Q: The target is a bacterial DUF2493 domain-containing protein.

Target sequence: MSDVETFYCLIVGSRSFSDYELFVAKCDLLLRNWGSVVIVSGGARGADALAKRYAVDRGYCYMEFPADWDTYGRRAGYIRNRAMHEYISTHENRGVIAFWDGKSRGTRQSFSLAGSYSNPLRVVHVPVA

Starting minibinder: NRIRRLQKRYDRAAQIFQRLVNIALNDEDEDADEDPKEGVRALRKKYRSPAAKEAAIERYKRILRAMSEILDRFGFR

Modelled complex:
Amino acid sequence: MSDVETFYCLIVGSRSFSDYELFVAKCDLLLRNWGSVVIVSGGARGADALAKRYAVDRGYCYMEFPADWDTYGRRAGYIRNRAMHEYISTHENRGVIAFWDGKSRGTRQSFSLAGSYSNPLRVVHVPVA
Amino acid sequence: NRIRRLQKRYDRAAQIFQRLVNIALNDEDEDADEDPKEGVRALRKKYRSPAAKEAAIERYKRILRAMSEILDRFGFR
């Protein structure tokens, strides 16, 4: 399958976000131009867990970047987030969907990282749980 | 072409929004690529009071929402 026709979709978001209907509605809308999609996530709770479920439900490929807490301690989350942004930046067809409650620092880090790696971004504002 | 330009404008507005939120929370990251108009230093100078910062944050939130309503009709390209 040609990389030219595959879209690399990084999902980031609040660990408290659990509204799968909203998640699906937004992702289906944003990804509707693409038949071949790779969902990329950090494997955390909340939006990341929804991303994994979504990939299974849609038959998309799923790629998980777990944080290496043993090696990097408190920095592991940021290092993992940076690795994900860097990874998708090597592909022409890519984007970031951020499900953000207005407070999460980890999700806010991805706004800066998306800018640093020129990854197209869409912010979905979600309620605080 | 027009959608790509709007996406770039959205991405820039999101960066400004994030910088304003960081300034309001005193949670700034060092940024080696300081924009003279829209970098952290310029934004601190432009929005000096907490009220001005919060008003700017709400304004950028509305701007992002308006742009996303257009961009979402076309999806990611």
């Amino acid at each position: 399958m040609s990389d030219v026709e595959t879209f690399y979709c990084l999902i980031v978001g609040s660990r408290s976000f659990s509204d799968y209907e909203l998640f699906v509605a937004k992702c289906d809308l944003l990804l509707r131009n693409w038949g071949s999609v790779v969902i990329v996530s950090g494997g955390a709770r909340g939006a990341d867990a929804l991303a994994k479920r979504y990939a299974v439900d849609r038959g998309y490929c799923y790629m998980e970047f777990p944080a290496d807490w043993d090696t990097y301690g408190r920095r592991a989350g940021y290092i993992r987030n940076r690795a994900m942004h860097e990874y998708i930046s090597t592909h022409e067809n890519r984007g970031v969907i951020a499900f953000w409650d207005g407070k999460s620092r980890g999700t806010r880090q991805s706004f800066s990282l998306a800018g640093s790696y020129s990854n197209p971004l869409r912010v979905v504002h979600v309620p605080v749980a | 072409n027009r959608i790509r330009r709007l996406q770039k404008r959205y991405d820039r507005a999101a960066q400004i929004f994030q910088r304003l939120v960081n300034i309001a929370l005193n949670d700034e990251d060092e940024d080696a690529d300081e924009d003279p108009k829209e970098g952290v230093r310029a934004l601190r100078k432009k929005y000096r009071s907490p009220a001005a910062k919060e008003a700017a944050i709400e304004r950028y939130k509305r701007i992002l929402r308006a742009m996303s309503e257009i961009l979402d009709r076309f999806g990611f390209r």

A: All structures and outcomes here are computed predictions, and none is confirmed by experiment.

Q: What does F76A, in the binder's C-terminal loop, do?

A: It is predicted to weaken binding greatly. The F76 ring sits among the target's F7, L30, G95, I97, P120 and R122. Alanine probably leaves this largely hydrophobic pocket empty, and no reliable bound arrangement emerges.

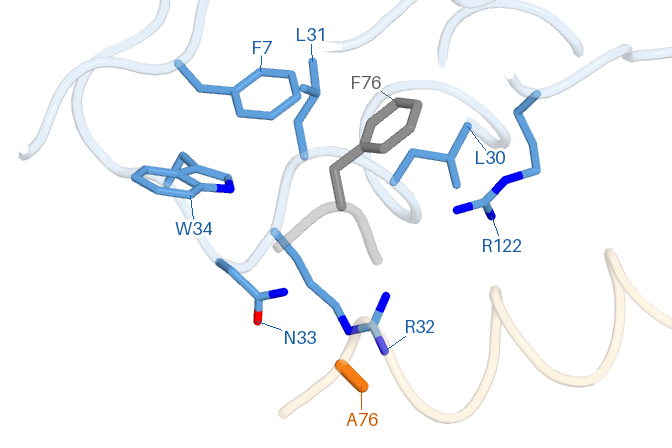
F76A laid onto the earlier pose, with the old side chain gray, the new one orange and target residues, including F7, L30 and R122, blue. Here and below, any dashes link polar atoms that lie close in one sampled model; some don't hold up in repeat predictions, and the text doesn't count them.

Q: What about L71E, in helix 3, with F76V?

A: Predicted affinity is far lower, and the binder's placement becomes uncertain. L71 originally rests against the target's R122. Glutamate shrinks that nonpolar surface and valine may underfill the pocket, but their effects can't be separated.

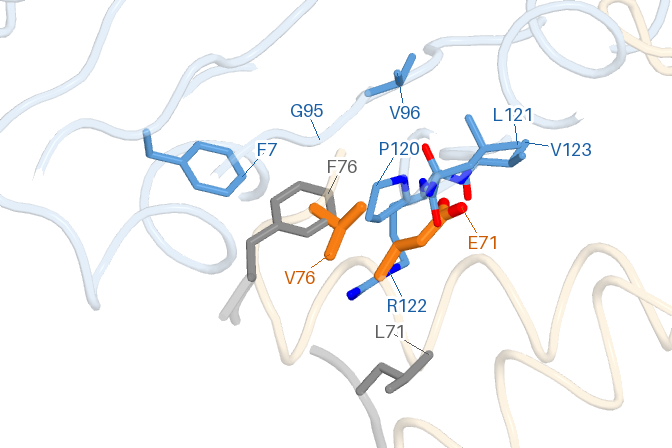
L71E and F76V laid onto the earlier pose, near target F7, P120 and R122.

Q: And L25F in helix 1 with F74D in helix 3?

A: The pair is predicted to diminish binding. F25 lies against the target's K103 and R108, where leucine only grazes R108, and D74 keeps the backbone hydrogen bond to target N33. However, the binder's D72 loses its bonds to target K26 and R32, which may outweigh the gain.

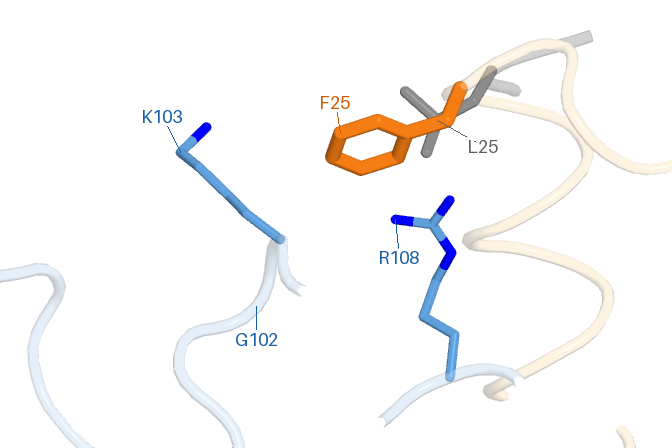
L25F beside target K103 and R108.

Q: How does D11L, in helix 1, fare?

A: It is predicted to be harmless, with no real gain, so it isn't kept. Aspartate touches target P120 and hydrogen-bonds to the L121 backbone, whereas leucine contacts A114, G115, S118 and L121. The binder's Q7 also loses contacts, so new packing may simply offset the losses.

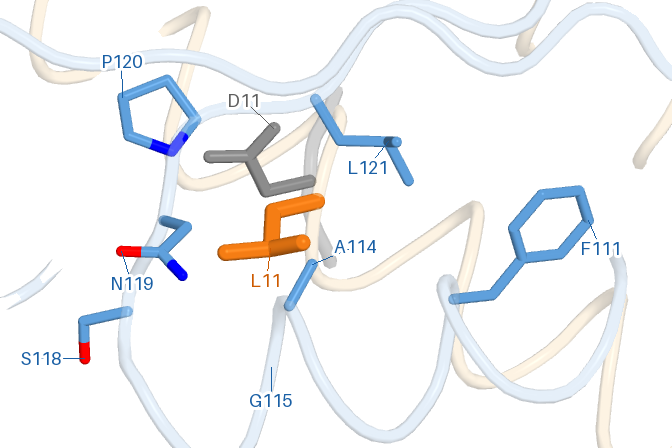
D11L among target A114, G115, S118 and L121.

Q: What happens with Q7D in helix 1 and G75R in the C-terminal loop?

A: They are predicted to be very harmful, leaving no dependable complex. Q7 hydrogen-bonds to target R122 and the L121 backbone, while G75 lies close to target L29, L30, R32 and N33. Aspartate may be too short, arginine too bulky, or both.

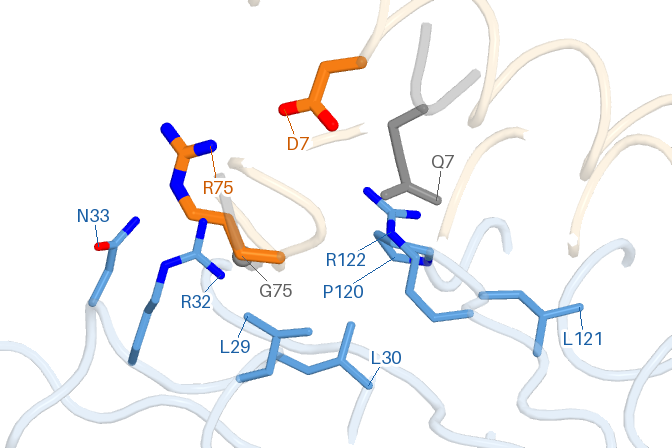
Q7D and G75R with target L30, R32, L121 and R122.

Q: And Q7Y alone?

A: Predicted affinity is lower. Tyrosine leans on target R122 but makes neither of glutamine's hydrogen bonds, and the binder's D11 loses its bond to the target's L121 backbone. Ring packing seems a poor substitute for these polar links.

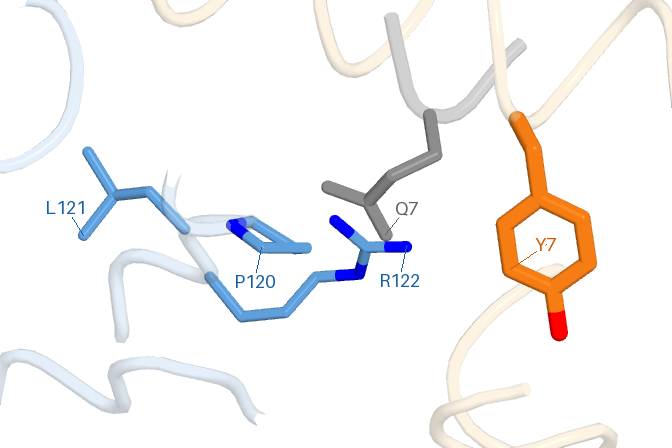
Q7Y beside target P120, L121 and R122.

Q: What does F76I do?

A: It is predicted to weaken binding, though less than alanine. Isoleucine still touches target F7 and L30 but misses G95, I97, P120 and R122. This suggests that the pocket needs size and shape as well as hydrophobicity.

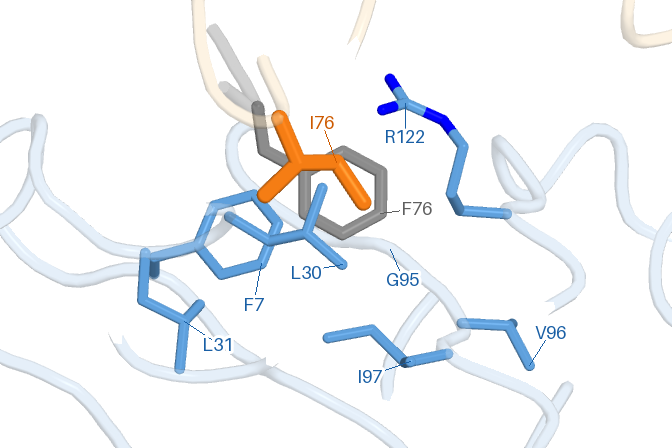
F76I with target F7, L30, G95 and I97.

Q: What about D72G, in helix 3?

A: Predicted affinity falls sharply, and the binder finds no convincing position. D72 forms salt bridges with target K26 and R122 and touches L29. Glycine removes that side chain and may also loosen the helix.

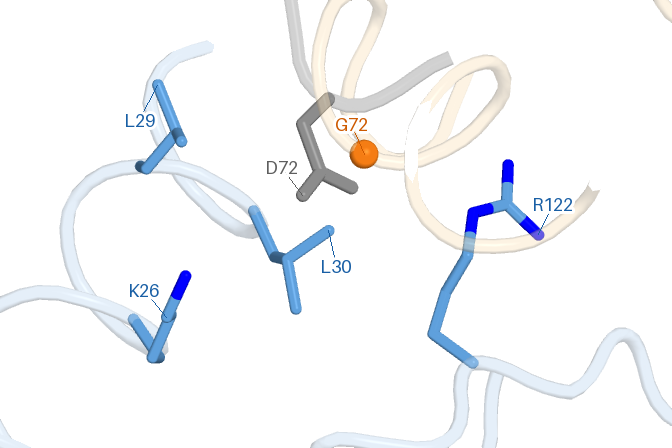
D72G near target K26, L29 and R122.

Q: And D11G with N22Y, both in helix 1?

A: This variant is predicted to diminish binding greatly, with no trustworthy placement. Beforehand, D11 hydrogen-bonds to the target's L121 backbone, and N22 to its R108. Glycine may destabilize the helix or tyrosine may crowd the arginine, but neither mutation is tested alone.

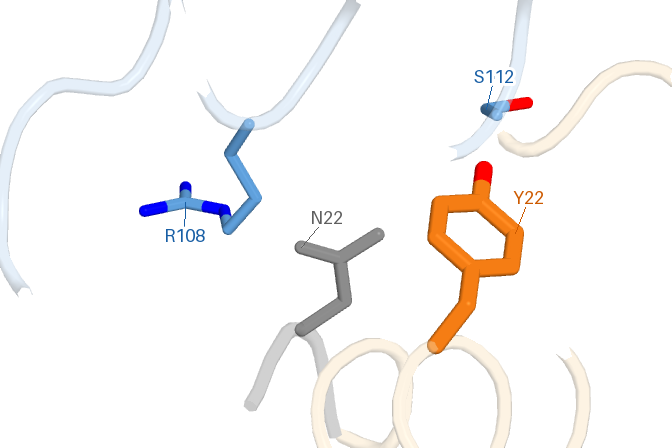
N22Y laid onto the earlier pose, beside target R108 and S112.

Q: How does G75I compare?

A: It is predicted to be very harmful, and the bound arrangement becomes unclear. G75 only brushes the target, so its value probably lies in its small size or backbone freedom, which could let neighbouring F76 enter the pocket. The variant containing G75R fits that reading.

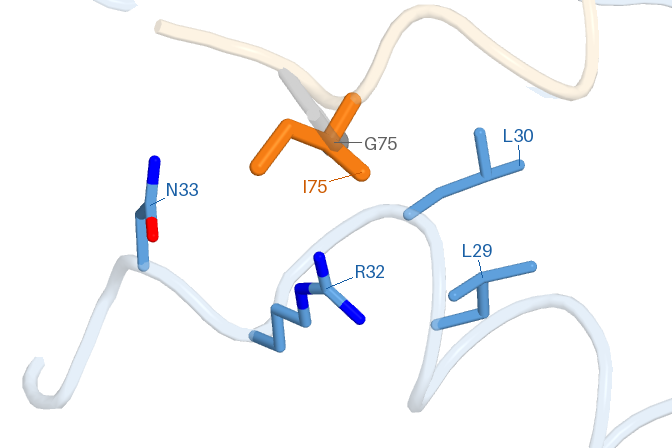
G75I near target L29, L30, R32 and N33.

Q: What comes of D11V with F76Q?

A: Predicted affinity is much lower, without a reliable complex. Valine can't make aspartate's hydrogen bond to target L121, and glutamine offers a polar amide to the hydrophobic pocket. Earlier variants make F76Q the likelier cause, though both may contribute.

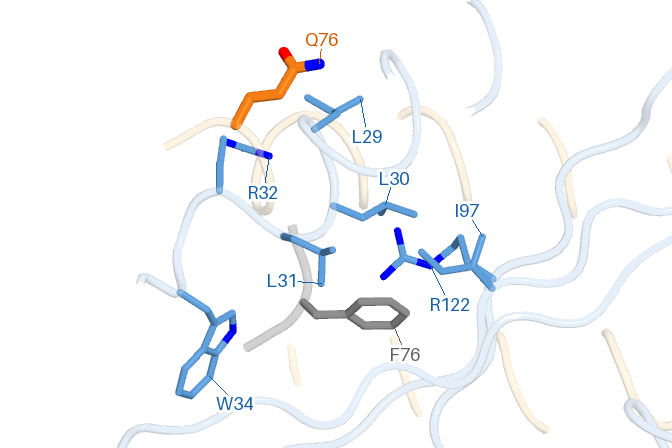
F76Q laid onto the earlier pose, near target L30, W34 and I97.

Q: And F76D?

A: It is predicted to weaken binding severely, again leaving the placement unresolved. The ring that meets target F7, L30 and I97 is gone, and burying a charge among them would probably be costly.

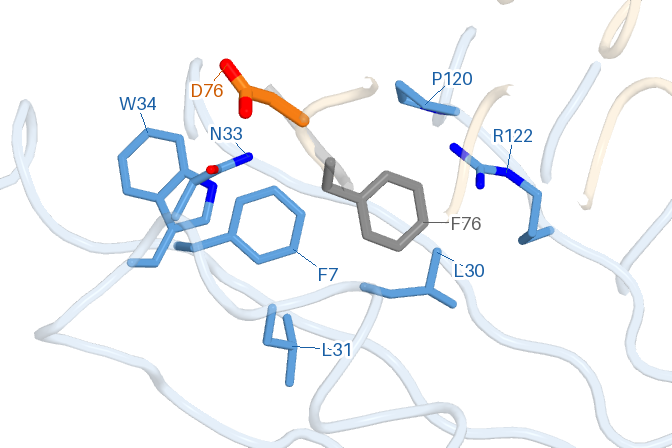
F76D laid onto the earlier pose, near target F7, L30 and P120.

Q: What does Q18G, in helix 1, do?

A: It is predicted to boost binding greatly, making this the best design so far. Glutamine presses against target R108 and F111, which glycine hardly reaches. The binder's F76 gains contact with target L121, while its D27 loses a salt bridge to target R105. Removing bulk may let the helix settle better, but the contacts don't explain so large a gain.

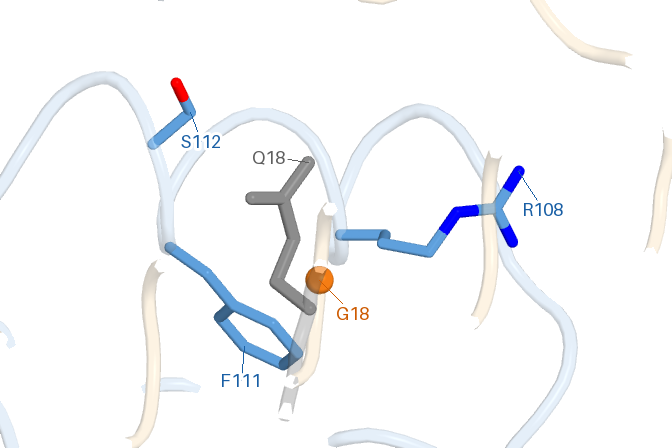
Q18G beside target R108, F111 and S112.

Q: With Q18G carried forward, what about D11E?

A: Predicted affinity is lower. Glutamate keeps the hydrogen bond to the target's L121 backbone but no longer touches P120, and the binder's F76 loses its new L121 contact. The longer side chain may shift the fit.

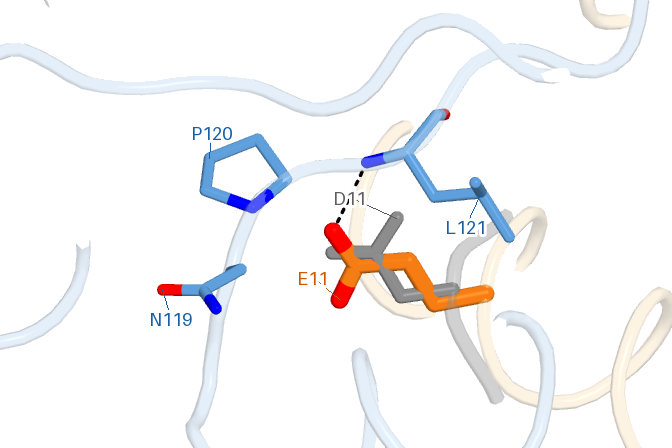
D11E beside target P120 and L121.

Q: And F76K with R77M, at the binder's tip?

A: Together they are predicted to be very harmful. Lysine leaves the pocket, and M77, replacing an arginine that scarcely meets the target, moves in against target F7, L30, G95 and R122. The binder's F74 also loses its backbone bond to target N33. Methionine from the next position apparently can't replace the ring.

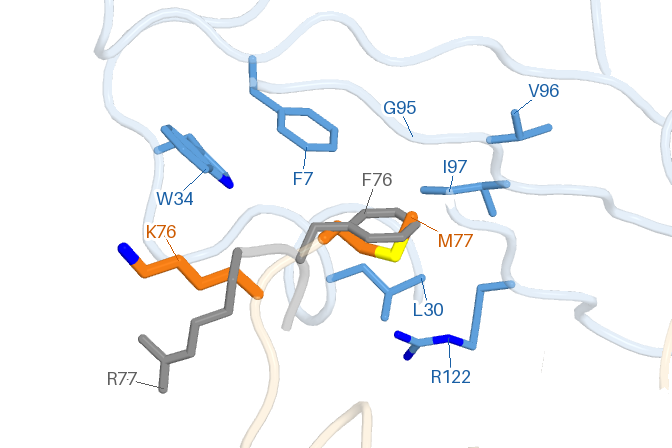
F76K and R77M with target F7, L30, G95 and R122.

Q: How does P36E, in helix 2, fare?

A: It is predicted to strengthen binding and joins Q18G in the best design so far. Proline has no consistent target contact, whereas glutamate touches and hydrogen-bonds to target S112. The binder's D27 also regains its salt bridge to target R105. These gains seem to outweigh losses between binder F17 and target F111, and between binder N22 and target R108.

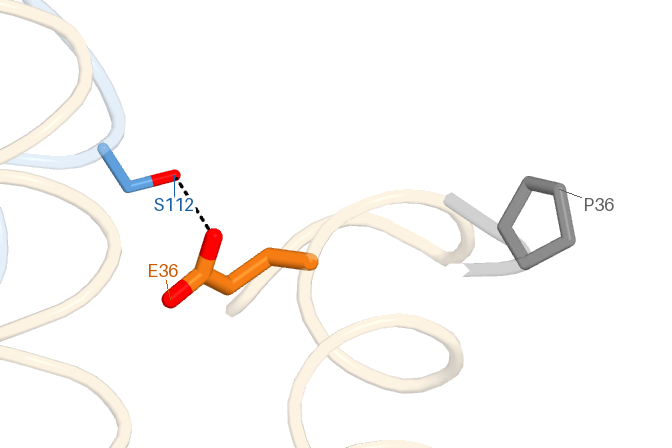
P36E beside target S112, with the old binder laid onto the new pose.

Q: What does R77Q do on that background?

A: Predicted affinity is about unchanged, so the mutation isn't kept. Both side chains only skim target N33 and W34, which suggests that this charge matters little.

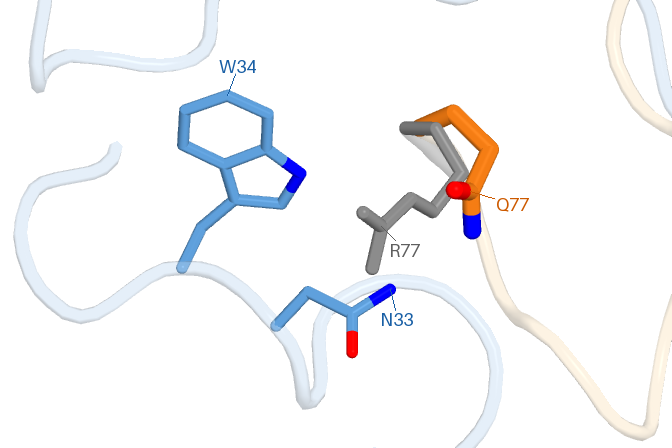
R77Q near target N33 and W34.

Q: And F17L with N22T, both in helix 1?

A: The pair is predicted to be helpful and is carried forward. L17 keeps phenylalanine's contact with target W100 but gives up H125. T22 hydrogen-bonds to target R108, which asparagine by now only grazes. That restored bond may help, though neither mutation can be credited alone.

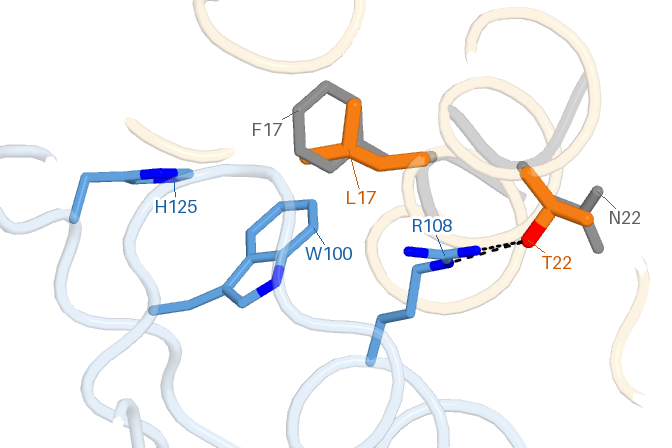
F17L and N22T with target W100, R108 and H125.

Q: Which design ranks best overall?

A: The one carrying F17L, Q18G, N22T and P36E, whose predicted affinity is far higher than the starting design's.

Its sequence: NRIRRLQKRYDRAAQILGRLVTIALNDEDEDADEDEKEGVRALRKKYRSPAAKEAAIERYKRILRAMSEILDRFGFR

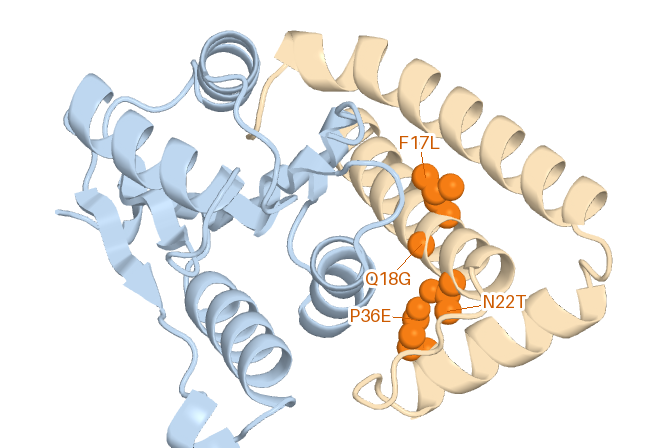
The whole complex, with the target pale blue, the binder pale orange and the changes F17L, Q18G, N22T and P36E as orange spheres.

Q: What does this target want from a binder?

A: The predictions favor phenylalanine at binder position 76, filling the pocket around target F7, L30 and I97. They support it with glycine at 75 and an acidic D72 facing target R122. Along the target's strand at L121, they favor hydrogen bonds from binder Q7 and D11, although leucine is tolerated at 11.

Near target W100 and R108, they prefer glycine to glutamine at binder position 18, and leucine at 17 paired with threonine at 22. Glutamate at 36 reaches target S112, and the binder's acidic loop residues D27, E30 and D31 pair with target arginines in the modelled complex, though no variant tests that loop directly.

They argue against smaller, polar or charged residues at 76, bulk at 75, glycine at 72, tyrosine at 7 and glutamate at 11.